# A minibinder interface on a Bacillaceae group-specific protein

The binder covers a surface made mostly of loops on its target, a group-specific protein from Bacillaceae. One loop presents a phenylalanine beside a glutamine, another carries an arginine, and a glycine-rich stretch leaves backbone groups open to hydrogen bonding. The binder is a helical miniprotein of 85 residues.

Target sequence: MPSFYIASGFQNKALVQQLKAQLEAHGFEHTYDWTVNERATTADALRAIGEAELQGVKQADFLVVLLPGGNGTHVELGIALAEGKTVYLYEADEASFHEKLTTFYYIQNVHIIHGTFTDLVHKIIQN

Starting binder sequence: SAAEDERRLRDALRDFRDAVRANPDPDAPAVQEALDELANVVGQIPTSSPSPLYRRANEIFDEFDGNEDKMIEALAKLADEFLGQ

Computed backbone of the complex, before any changes:
Amino acid sequence: MPSFYIASGFQNKALVQQLKAQLEAHGFEHTYDWTVNERATTADALRAIGEAELQGVKQADFLVVLLPGGNGTHVELGIALAEGKTVYLYEADEASFHEKLTTFYYIQNVHIIHGTFTDLVHKIIQN
Amino acid sequence: SAAEDERRLRDALRDFRDAVRANPDPDAPAVQEALDELANVVGQIPTSSPSPLYRRANEIFDEFDGNEDKMIEALAKLADEFLGQ
């Protein structure tokens, strides 16, 4: 079954966990769940987390980006794009999406999705 | 509602500020629990919200993604600014 990574901000941990549960229920494999990481305060702990996140993105068949997301989210988007991966980029409210744009959201492998969380899940599952 | 979202956000921010003031170590369970609750409240508010407090809090989470120490520091300053204490 296809594998996935979910990139999002710290404020979206609960939403990430909800998407993980729905995709796993459909047989998809989560490559790395950053939402369960303990706080890291040392260079060694930060390195271990960063390496796990990097490998999680690289090993995934596709990336899901749940906006809003910060710098780390956009680094992960960049990794997925460089690897040629399919990206599902989600912002529930289309109007909010137009407040913050980047050219990288419009690359051909990026599928921009608005609407409900159910709409996002259906789009992923059907492809 | 927008009014309820604002109240929930202010309450979570106040609890976070109180936890940080009582615990110099950000690893303290009280600080981490308050940070997680604040994050959850912010994440549940629609991104179209016109609330200045929401927009600032969300910007802090976005700006300091991956840097929890700076995130905690910035949120504590936001709390001092918006809660008037």

All structures and binding effects here are computed rather than measured, and may be mistaken. At each step, a script makes one or more swaps in the working design, the highest-ranked binder so far. Swaps carry forward only when the variant outranks it.

## The Phe10–Gln11 loop of the target and its flanks

Step 1 pairs A39E in helix 2 with F61I in helix 3, and the variant ranks far lower than the starting design. Binder Ala39 and Phe61 both originally rest against target Phe10, with Phe61 also reaching target Gln11. The variant cannot be placed reliably, so its contacts are unknown. Adding a charge beside the target's ring while removing an aromatic partner plausibly spoils the fit.

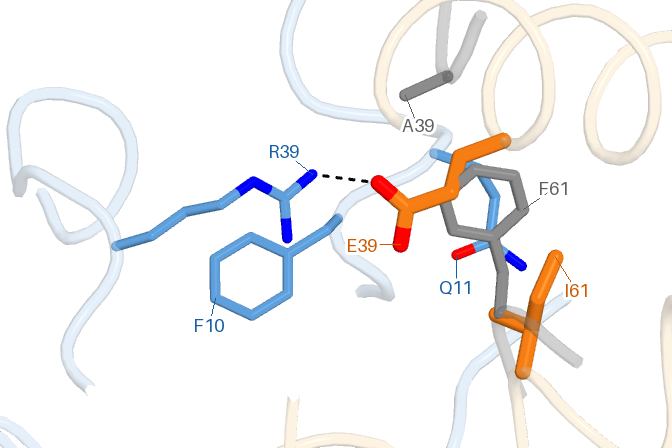
A39E and F61I near target Phe10, Gln11 and Arg39, with old side chains in gray, new ones in orange and target residues in blue. Here and below, any dashes link polar atoms that lie close in one sampled model; only those that persist from model to model count as bonds in the text.

Step 2 makes N58L and D62N in helix 3, which together rank higher and enter the working design. Binder Leu58 trades a hydrogen bond to target Gln11 for packing against Gln11 and Pro68. Binder Asn62 keeps the aspartate's bond to Gln11 and lies along target Gly69 as well as Gly70. The broader packing may outweigh the hydrogen bonds lost between binder Asp65 and target Thr73, though neither swap can be credited alone.

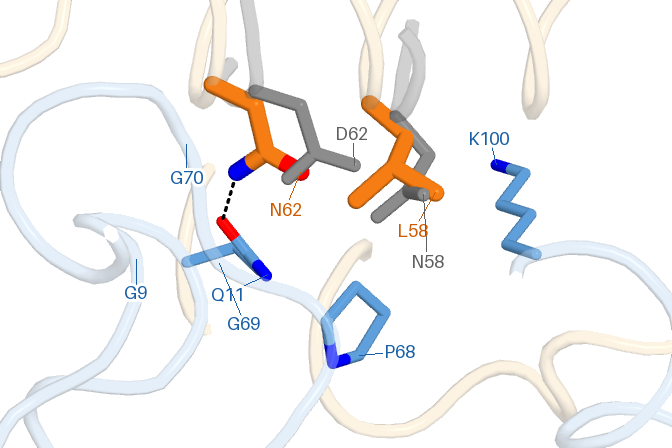
D62N and N58L beside target Gln11, Pro68, Gly69 and Gly70.

In step 3, L35F in helix 2 and D69M in helix 4 are predicted to be strongly damaging. Binder Phe35 meets target Phe10 as the leucine does, but binder Met69 exchanges a salt bridge to target Arg39 for contact with Thr41. Binder Asp27 also loses its bridge to that arginine, and binder Asn62 its bond to target Gln11. Depriving the arginine of acidic partners is a likely cost.

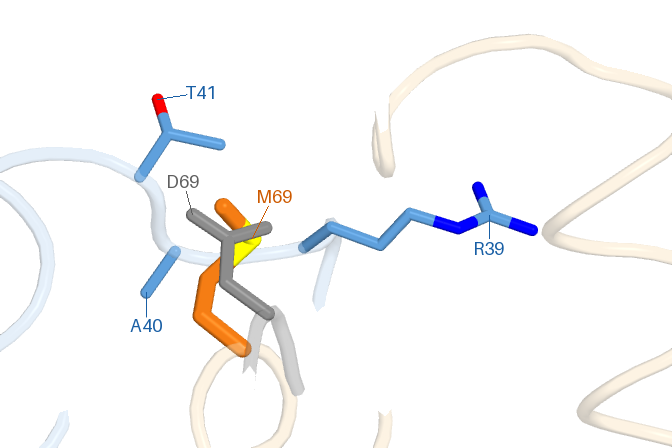
D69M beside target Arg39, Ala40 and Thr41.

## The glycine-rich stretch and the binder around it

Step 4 combines the loop swaps T47S, S48T and D65E with L58N in helix 3, and ranks much lower. Binder Ser47 preserves hydrogen bonds to target Glu91 and Ser96, and binder Thr48 leans on Ser96. Binder Glu65 gains bonds to the target backbone at Gly70, Asn71 and Thr73, while binder Asn58 bonds to target Gln11 but leaves Pro68. The added hydrogen bonds, which must compete with water, may not repay the lost leucine packing.

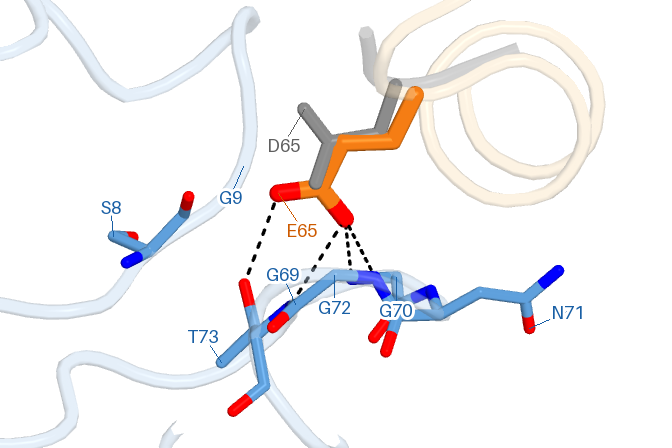
D65E beside target Gly70, Asn71, Gly72 and Thr73.

Step 5 introduces P26L and G66H in loops and E68Q and K70L in helix 4; the set is predicted to be advantageous and is kept. Where binder Gly66 only grazes target Leu46, histidine hydrogen-bonds to target Glu53 and rests on Gly72. Binder residues 26 and 68 still contact target Arg39, and binder residue 70 has no lasting contact in either form. The histidine's reach could explain the gain, which comes despite a lost bond between binder Thr47 and target Glu91, but its effect is not isolated.

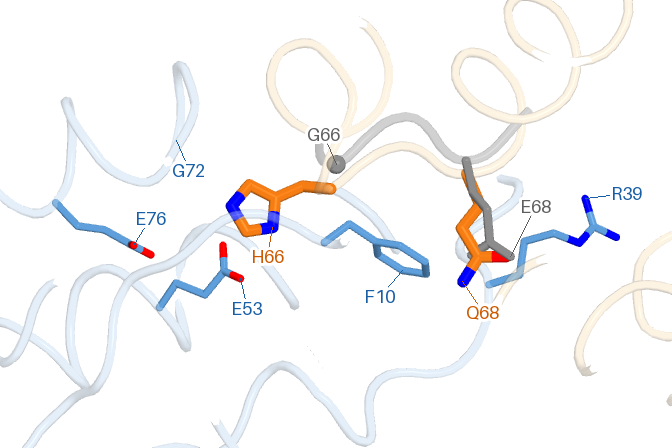
G66H and E68Q among target Phe10, Arg39, Glu53 and Gly72.

With L26P, E33A, N62D and H66N, step 6 ranks far lower. Binder Asp62 lacks the asparagine's bond to target Gln11 and its contact with Gly69. Binder Asn66 still bonds to target Glu53 but no longer covers Gly72. Binder Pro26 stays against target Arg39, and binder position 33, in helix 2, remains without a steady partner, so the losses at 62 and 66 seem the likelier causes.

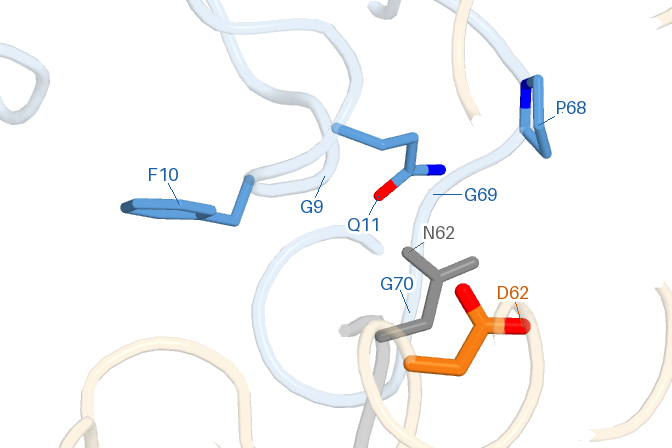
N62D beside target Gln11, Gly69 and Gly70.

Step 7 is the single swap A76P in helix 4, which ranks higher and joins the working design. Neither residue makes sustained contact with the target. Elsewhere, binder Gln68 gains packing against target Phe10 and a bond to the Asn37 backbone, and binder Asp69 settles against target Arg39. Proline usually disturbs a helix and might reposition the start of this one, but that indirect explanation is uncertain.

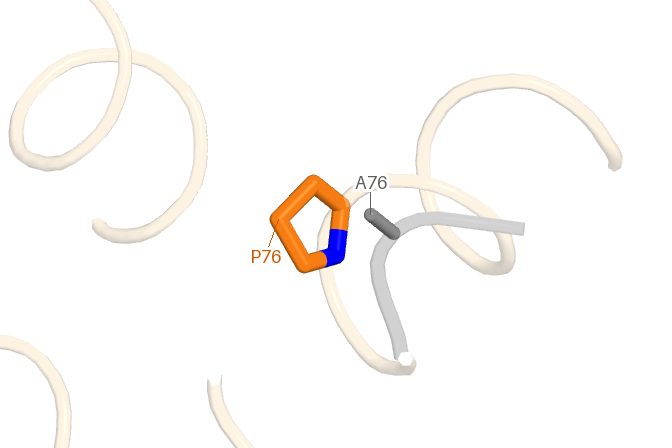
A76P in the binder, with no target residue close enough to be drawn.

## The surface around target Phe10 and Trp34

Step 8 brings together Q32K, L35F, N62V and Q68I, a combination predicted to be very damaging. Binder Val62 and Ile68 find packing partners, but their side chains cannot form the earlier hydrogen bonds to target Gln11 and Asn37. In the binder's helix 2, Lys32 has no stable contact, and Phe35 touches target Phe10 while binder Ala39 loses it. The larger ring may crowd this patch, adding to the polar losses.

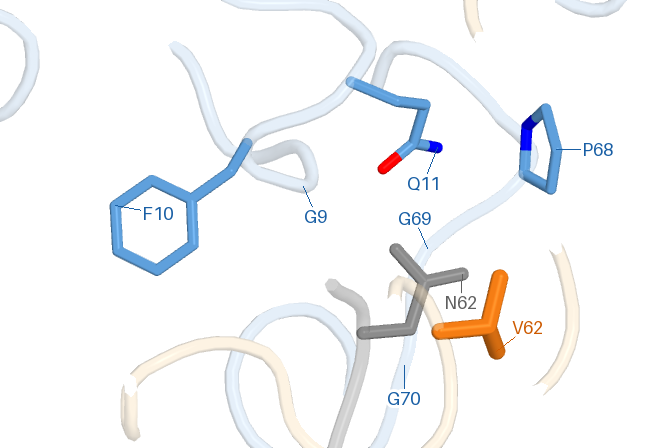
N62V near target Gln11, Pro68, Gly69 and Gly70.

Step 9 places Q32R, D36F and V42I in helix 2 and M71S in helix 4, and ranks much lower. No dependable binding arrangement emerges. In the working design, binder Asp36 forms a salt bridge with target Lys13, while binder Val42 and Met71 lie against target Gln11 and Phe10, respectively. Removing both the charge pair and the methionine's nonpolar bulk could account for the result.

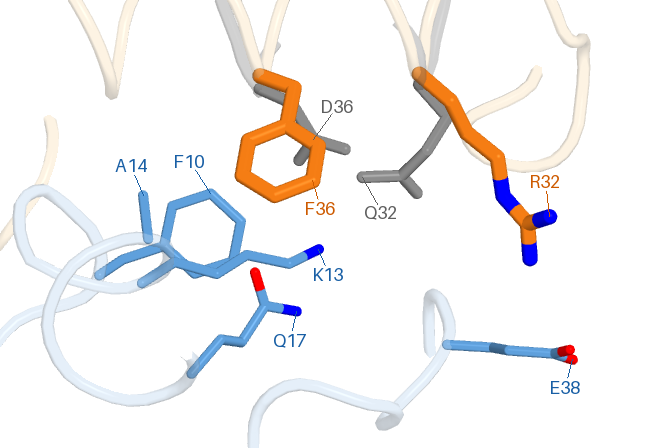
D36F and Q32R laid onto the earlier design's pose, near target Phe10, Lys13 and Ala14.

In step 10, H66D and Q68D rank lower. Binder His66, which in the current model bonds to target Glu53 and the Ser8 backbone and rests on Trp34, gives way to an aspartate with only glancing contacts. Repulsion from Glu53 probably contributes. Binder Asp68 lies against target Arg39 but gives up the glutamine's contacts with target Phe10 and Asn37.

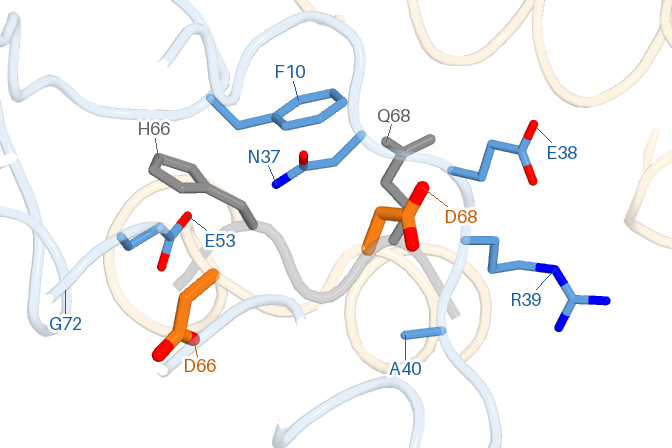
H66D and Q68D among target Phe10, Asn37, Arg39 and Glu53.

Step 11 applies Q32I, V42M, N62S and D65Y, and is predicted to be highly damaging. Binder Ser62 keeps contact with target Gly69 but loses Gly70 and the bond to Gln11. Binder Tyr65 meets target Trp34 in place of a bond to the Gly72 backbone. Binder Met42 only brushes target Gln11, and binder Ile32 finds no regular partner. The new aromatic contact apparently cannot offset these losses.

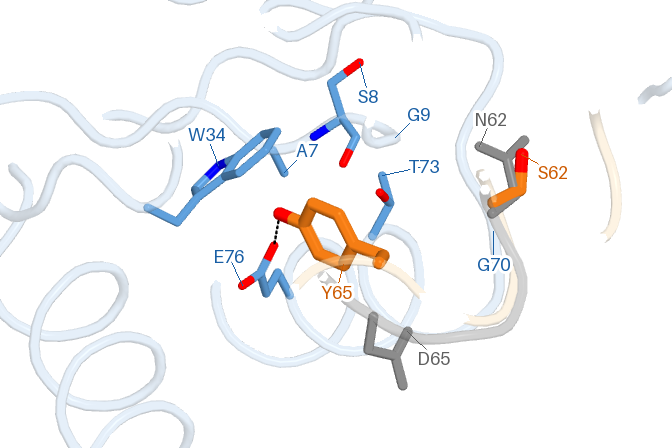
D65Y and N62S near target Ser8, Trp34, Gly70 and Thr73.

Step 12 makes F61I alone, and it ranks far lower. Binder Ile61 still touches target Phe10 but no longer reaches Gln11. Hydrophobicity thus appears insufficient here: a broad, flat ring can span both target residues, whereas the shorter, branched side chain does not. Because this variant can still be placed on the target, A39E probably contributes to the loss of a defined complex in step 1.

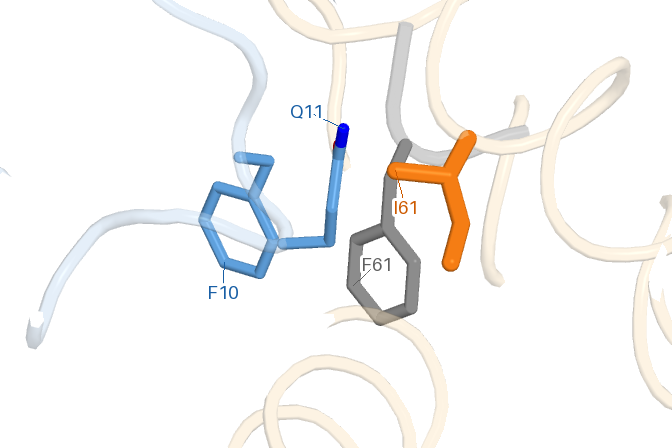
F61I beside target Phe10 and Gln11.

The swaps of step 13, D27Y, F61D, D65T and N67I, rank much lower. The binder shifts on the target, with its Asp61 touching only target Gln11 and its Thr65 moving onto target Gly9, Phe10 and Trp34. Binder Tyr27 replaces a salt bridge to target Arg39 with packing, while binder Ile67 maintains contact with target Leu46. Loss of the ring at 61 may drive the rearrangement.

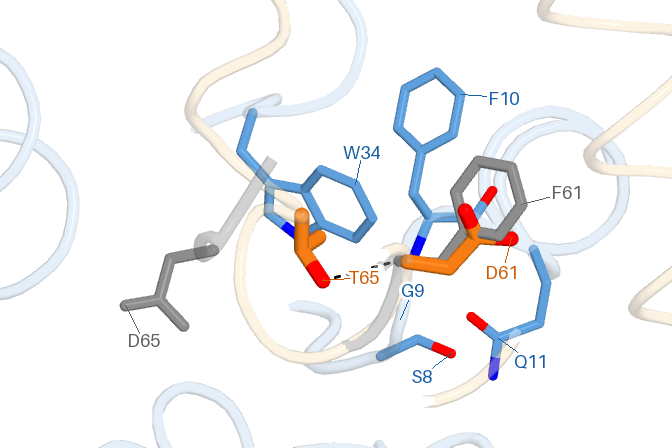
D65T and F61D near target Gly9, Phe10, Gln11 and Trp34, with the old binder laid onto the new pose.

## Target Arg39, Gln11 and the edges of the site

Step 14, the loop swap L26E, is predicted to be damaging. Binder Leu26 scarcely meets target Arg39, whereas glutamate forms a salt bridge with it, so the contacts do not explain the decline. One possibility is that another acid adds mainly repulsion, since binder Asp27 and Asp69 already pair with this arginine.

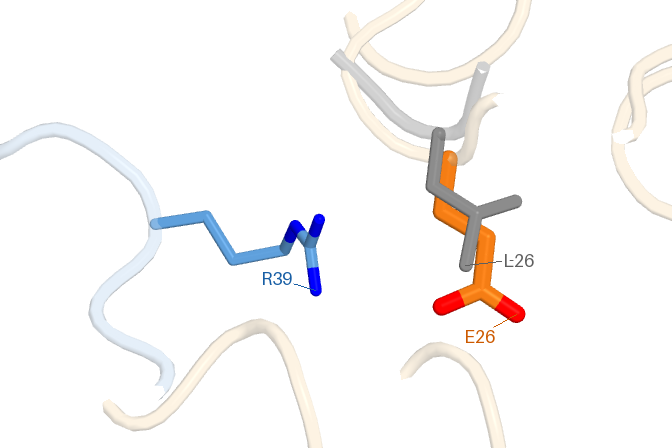
L26E beside target Arg39.

Step 15 puts V42W in helix 2 and S48Y in the following loop, and ranks far lower. Binder Trp42 has only marginal contact with target Gln11, where valine packs, and binder Tyr48 merely skims target Asp93 and Ser96. Binder Leu58 also loses target Pro68, and binder Asn62 loses target Gly69 and its bond to Gln11. The extra bulk seems to disturb the seating of helix 3.

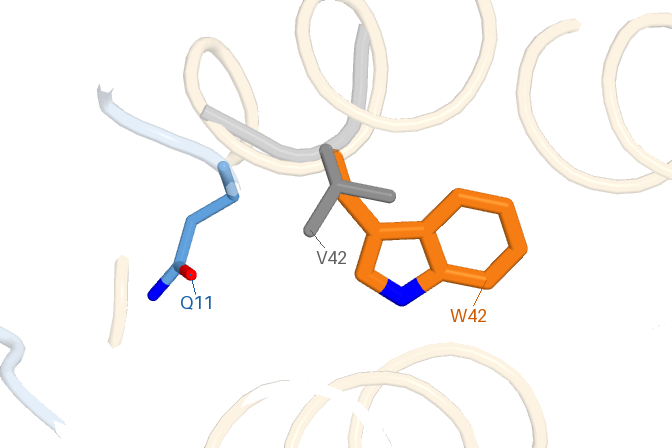
V42W beside target Gln11.

In step 16, F61K and H66R are predicted to be severely damaging. The variant's position on the target is too uncertain to assign contacts. Lysine puts a charge where the binder's ring covers target Phe10 and Gln11, and arginine may not reproduce the histidine's fit among target Ser8, Trp34 and Glu53. Given step 12, losing binder Phe61 could be enough by itself.

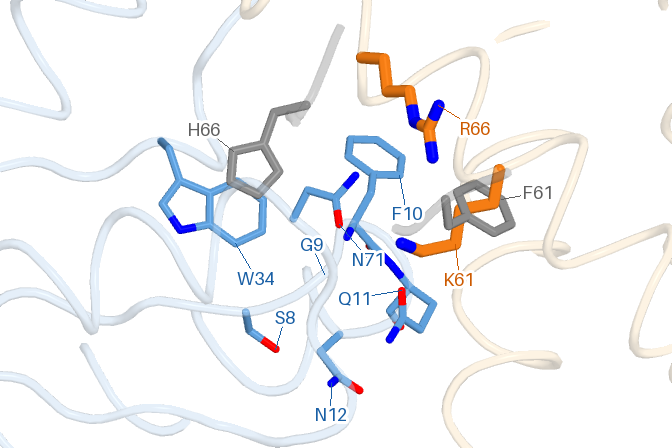
H66R and F61K laid onto the earlier design's pose, near target Ser8, Phe10, Gln11 and Trp34.

Step 17 combines D27L, Q32M, D36H and N67M, and ranks much lower. The salt bridges from binder Asp27 and Asp36 to target Arg39 and Lys13 disappear. Binder His36 instead hydrogen-bonds to Lys13 and touches target Phe10, while binder Met32 and Met67 lie against target Arg39 and Leu46. Largely neutral contacts appear to be poor substitutes for charge pairing at these basic residues.

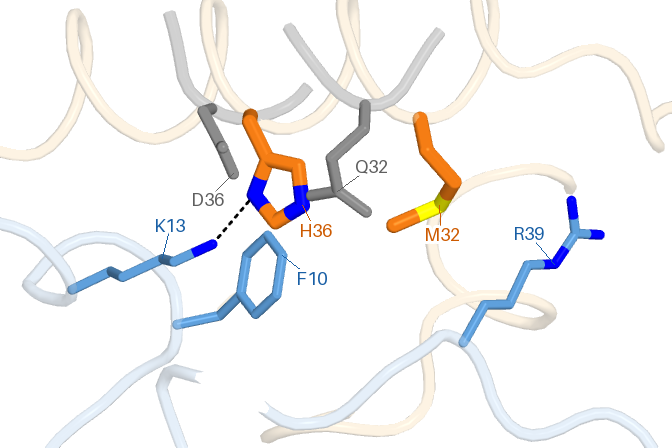
D36H and Q32M near target Phe10, Lys13 and Arg39.

A39Y and D69K, made together in step 18, are predicted to be strongly damaging. The modelled complex is unreliable, leaving only the old contacts as a guide. Tyrosine may be too large for the space binder Ala39 occupies against target Phe10, and lysine replaces the salt bridge from binder Asp69 with a charge expected to repel target Arg39.

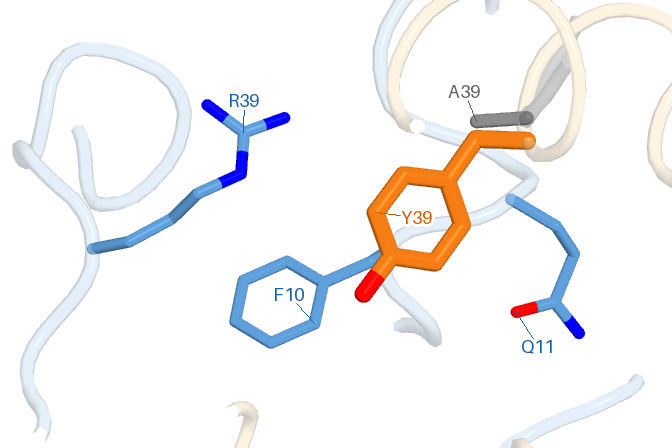
A39Y near target Phe10, Gln11 and Arg39.

Step 19 makes the loop swaps L26Y and N67Y, and the variant ranks far lower. Binder Tyr26 rests against target Arg39, binder Tyr67 keeps the contact with target Leu46, and binder Arg55 gains a salt bridge to target Glu99. These contacts offer no explanation for the drop.

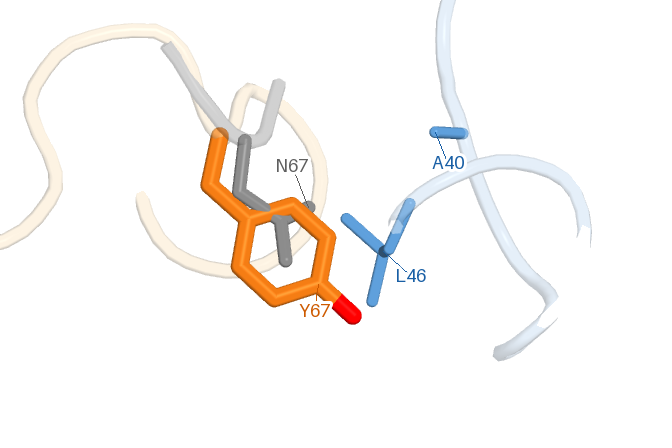
N67Y beside target Ala40 and Leu46.

## The interface as a whole

The best design overall is the working design from step 7, which ranks far higher than the start. It carries P26L, N58L, D62N, G66H, E68Q, K70L and A76P.

Final binder sequence: SAAEDERRLRDALRDFRDAVRANPDLDAPAVQEALDELANVVGQIPTSSPSPLYRRALEIFNEFDHNQDLMIEALPKLADEFLGQ

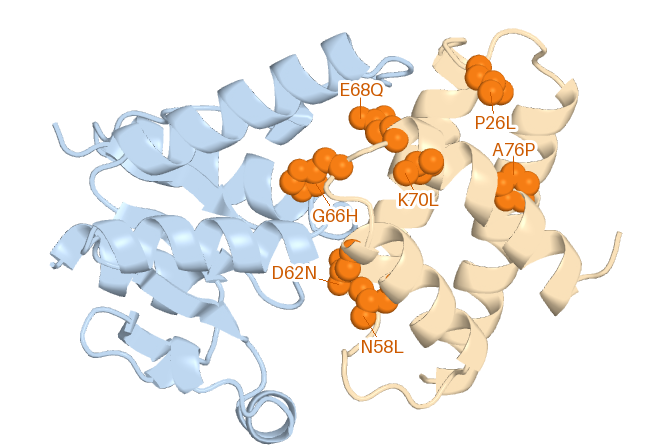
The final complex, with the target in pale blue, the binder in pale orange and side chains that differ from the start as orange spheres.

The predictions favor a close, mostly nonpolar fit around target Phe10 and Gln11. Binder Phe61 has the clearest support, since even isoleucine there ranks far lower. Around it, the binder's Leu35, Val42, Leu58 and Met71 supply moderate bulk, and Ala39 stays small. Variants with larger residues at 35, 39 or 42 all rank far lower, although each includes other swaps.

Beside this patch, the favored side chains combine packing with hydrogen bonding: binder Asn62 at target Gln11 and the glycine-rich stretch, binder Asp65 at target Gly72, binder His66 among target Ser8, Trp34 and Glu53, and binder Gln68 at target Phe10 and Asn37. Acids are favored at binder positions 27 and 69, facing target Arg39, and at 36, facing target Lys13. These preferences are inferred from grouped swaps, whereas the predicted benefit of binder Pro76 is isolated but apparently indirect.

The predictions argue against replacing the ring at 61, crowding its neighbors, removing the existing salt bridges or adding glutamate at 26. On this surface, an extra contact is no assurance of better predicted binding.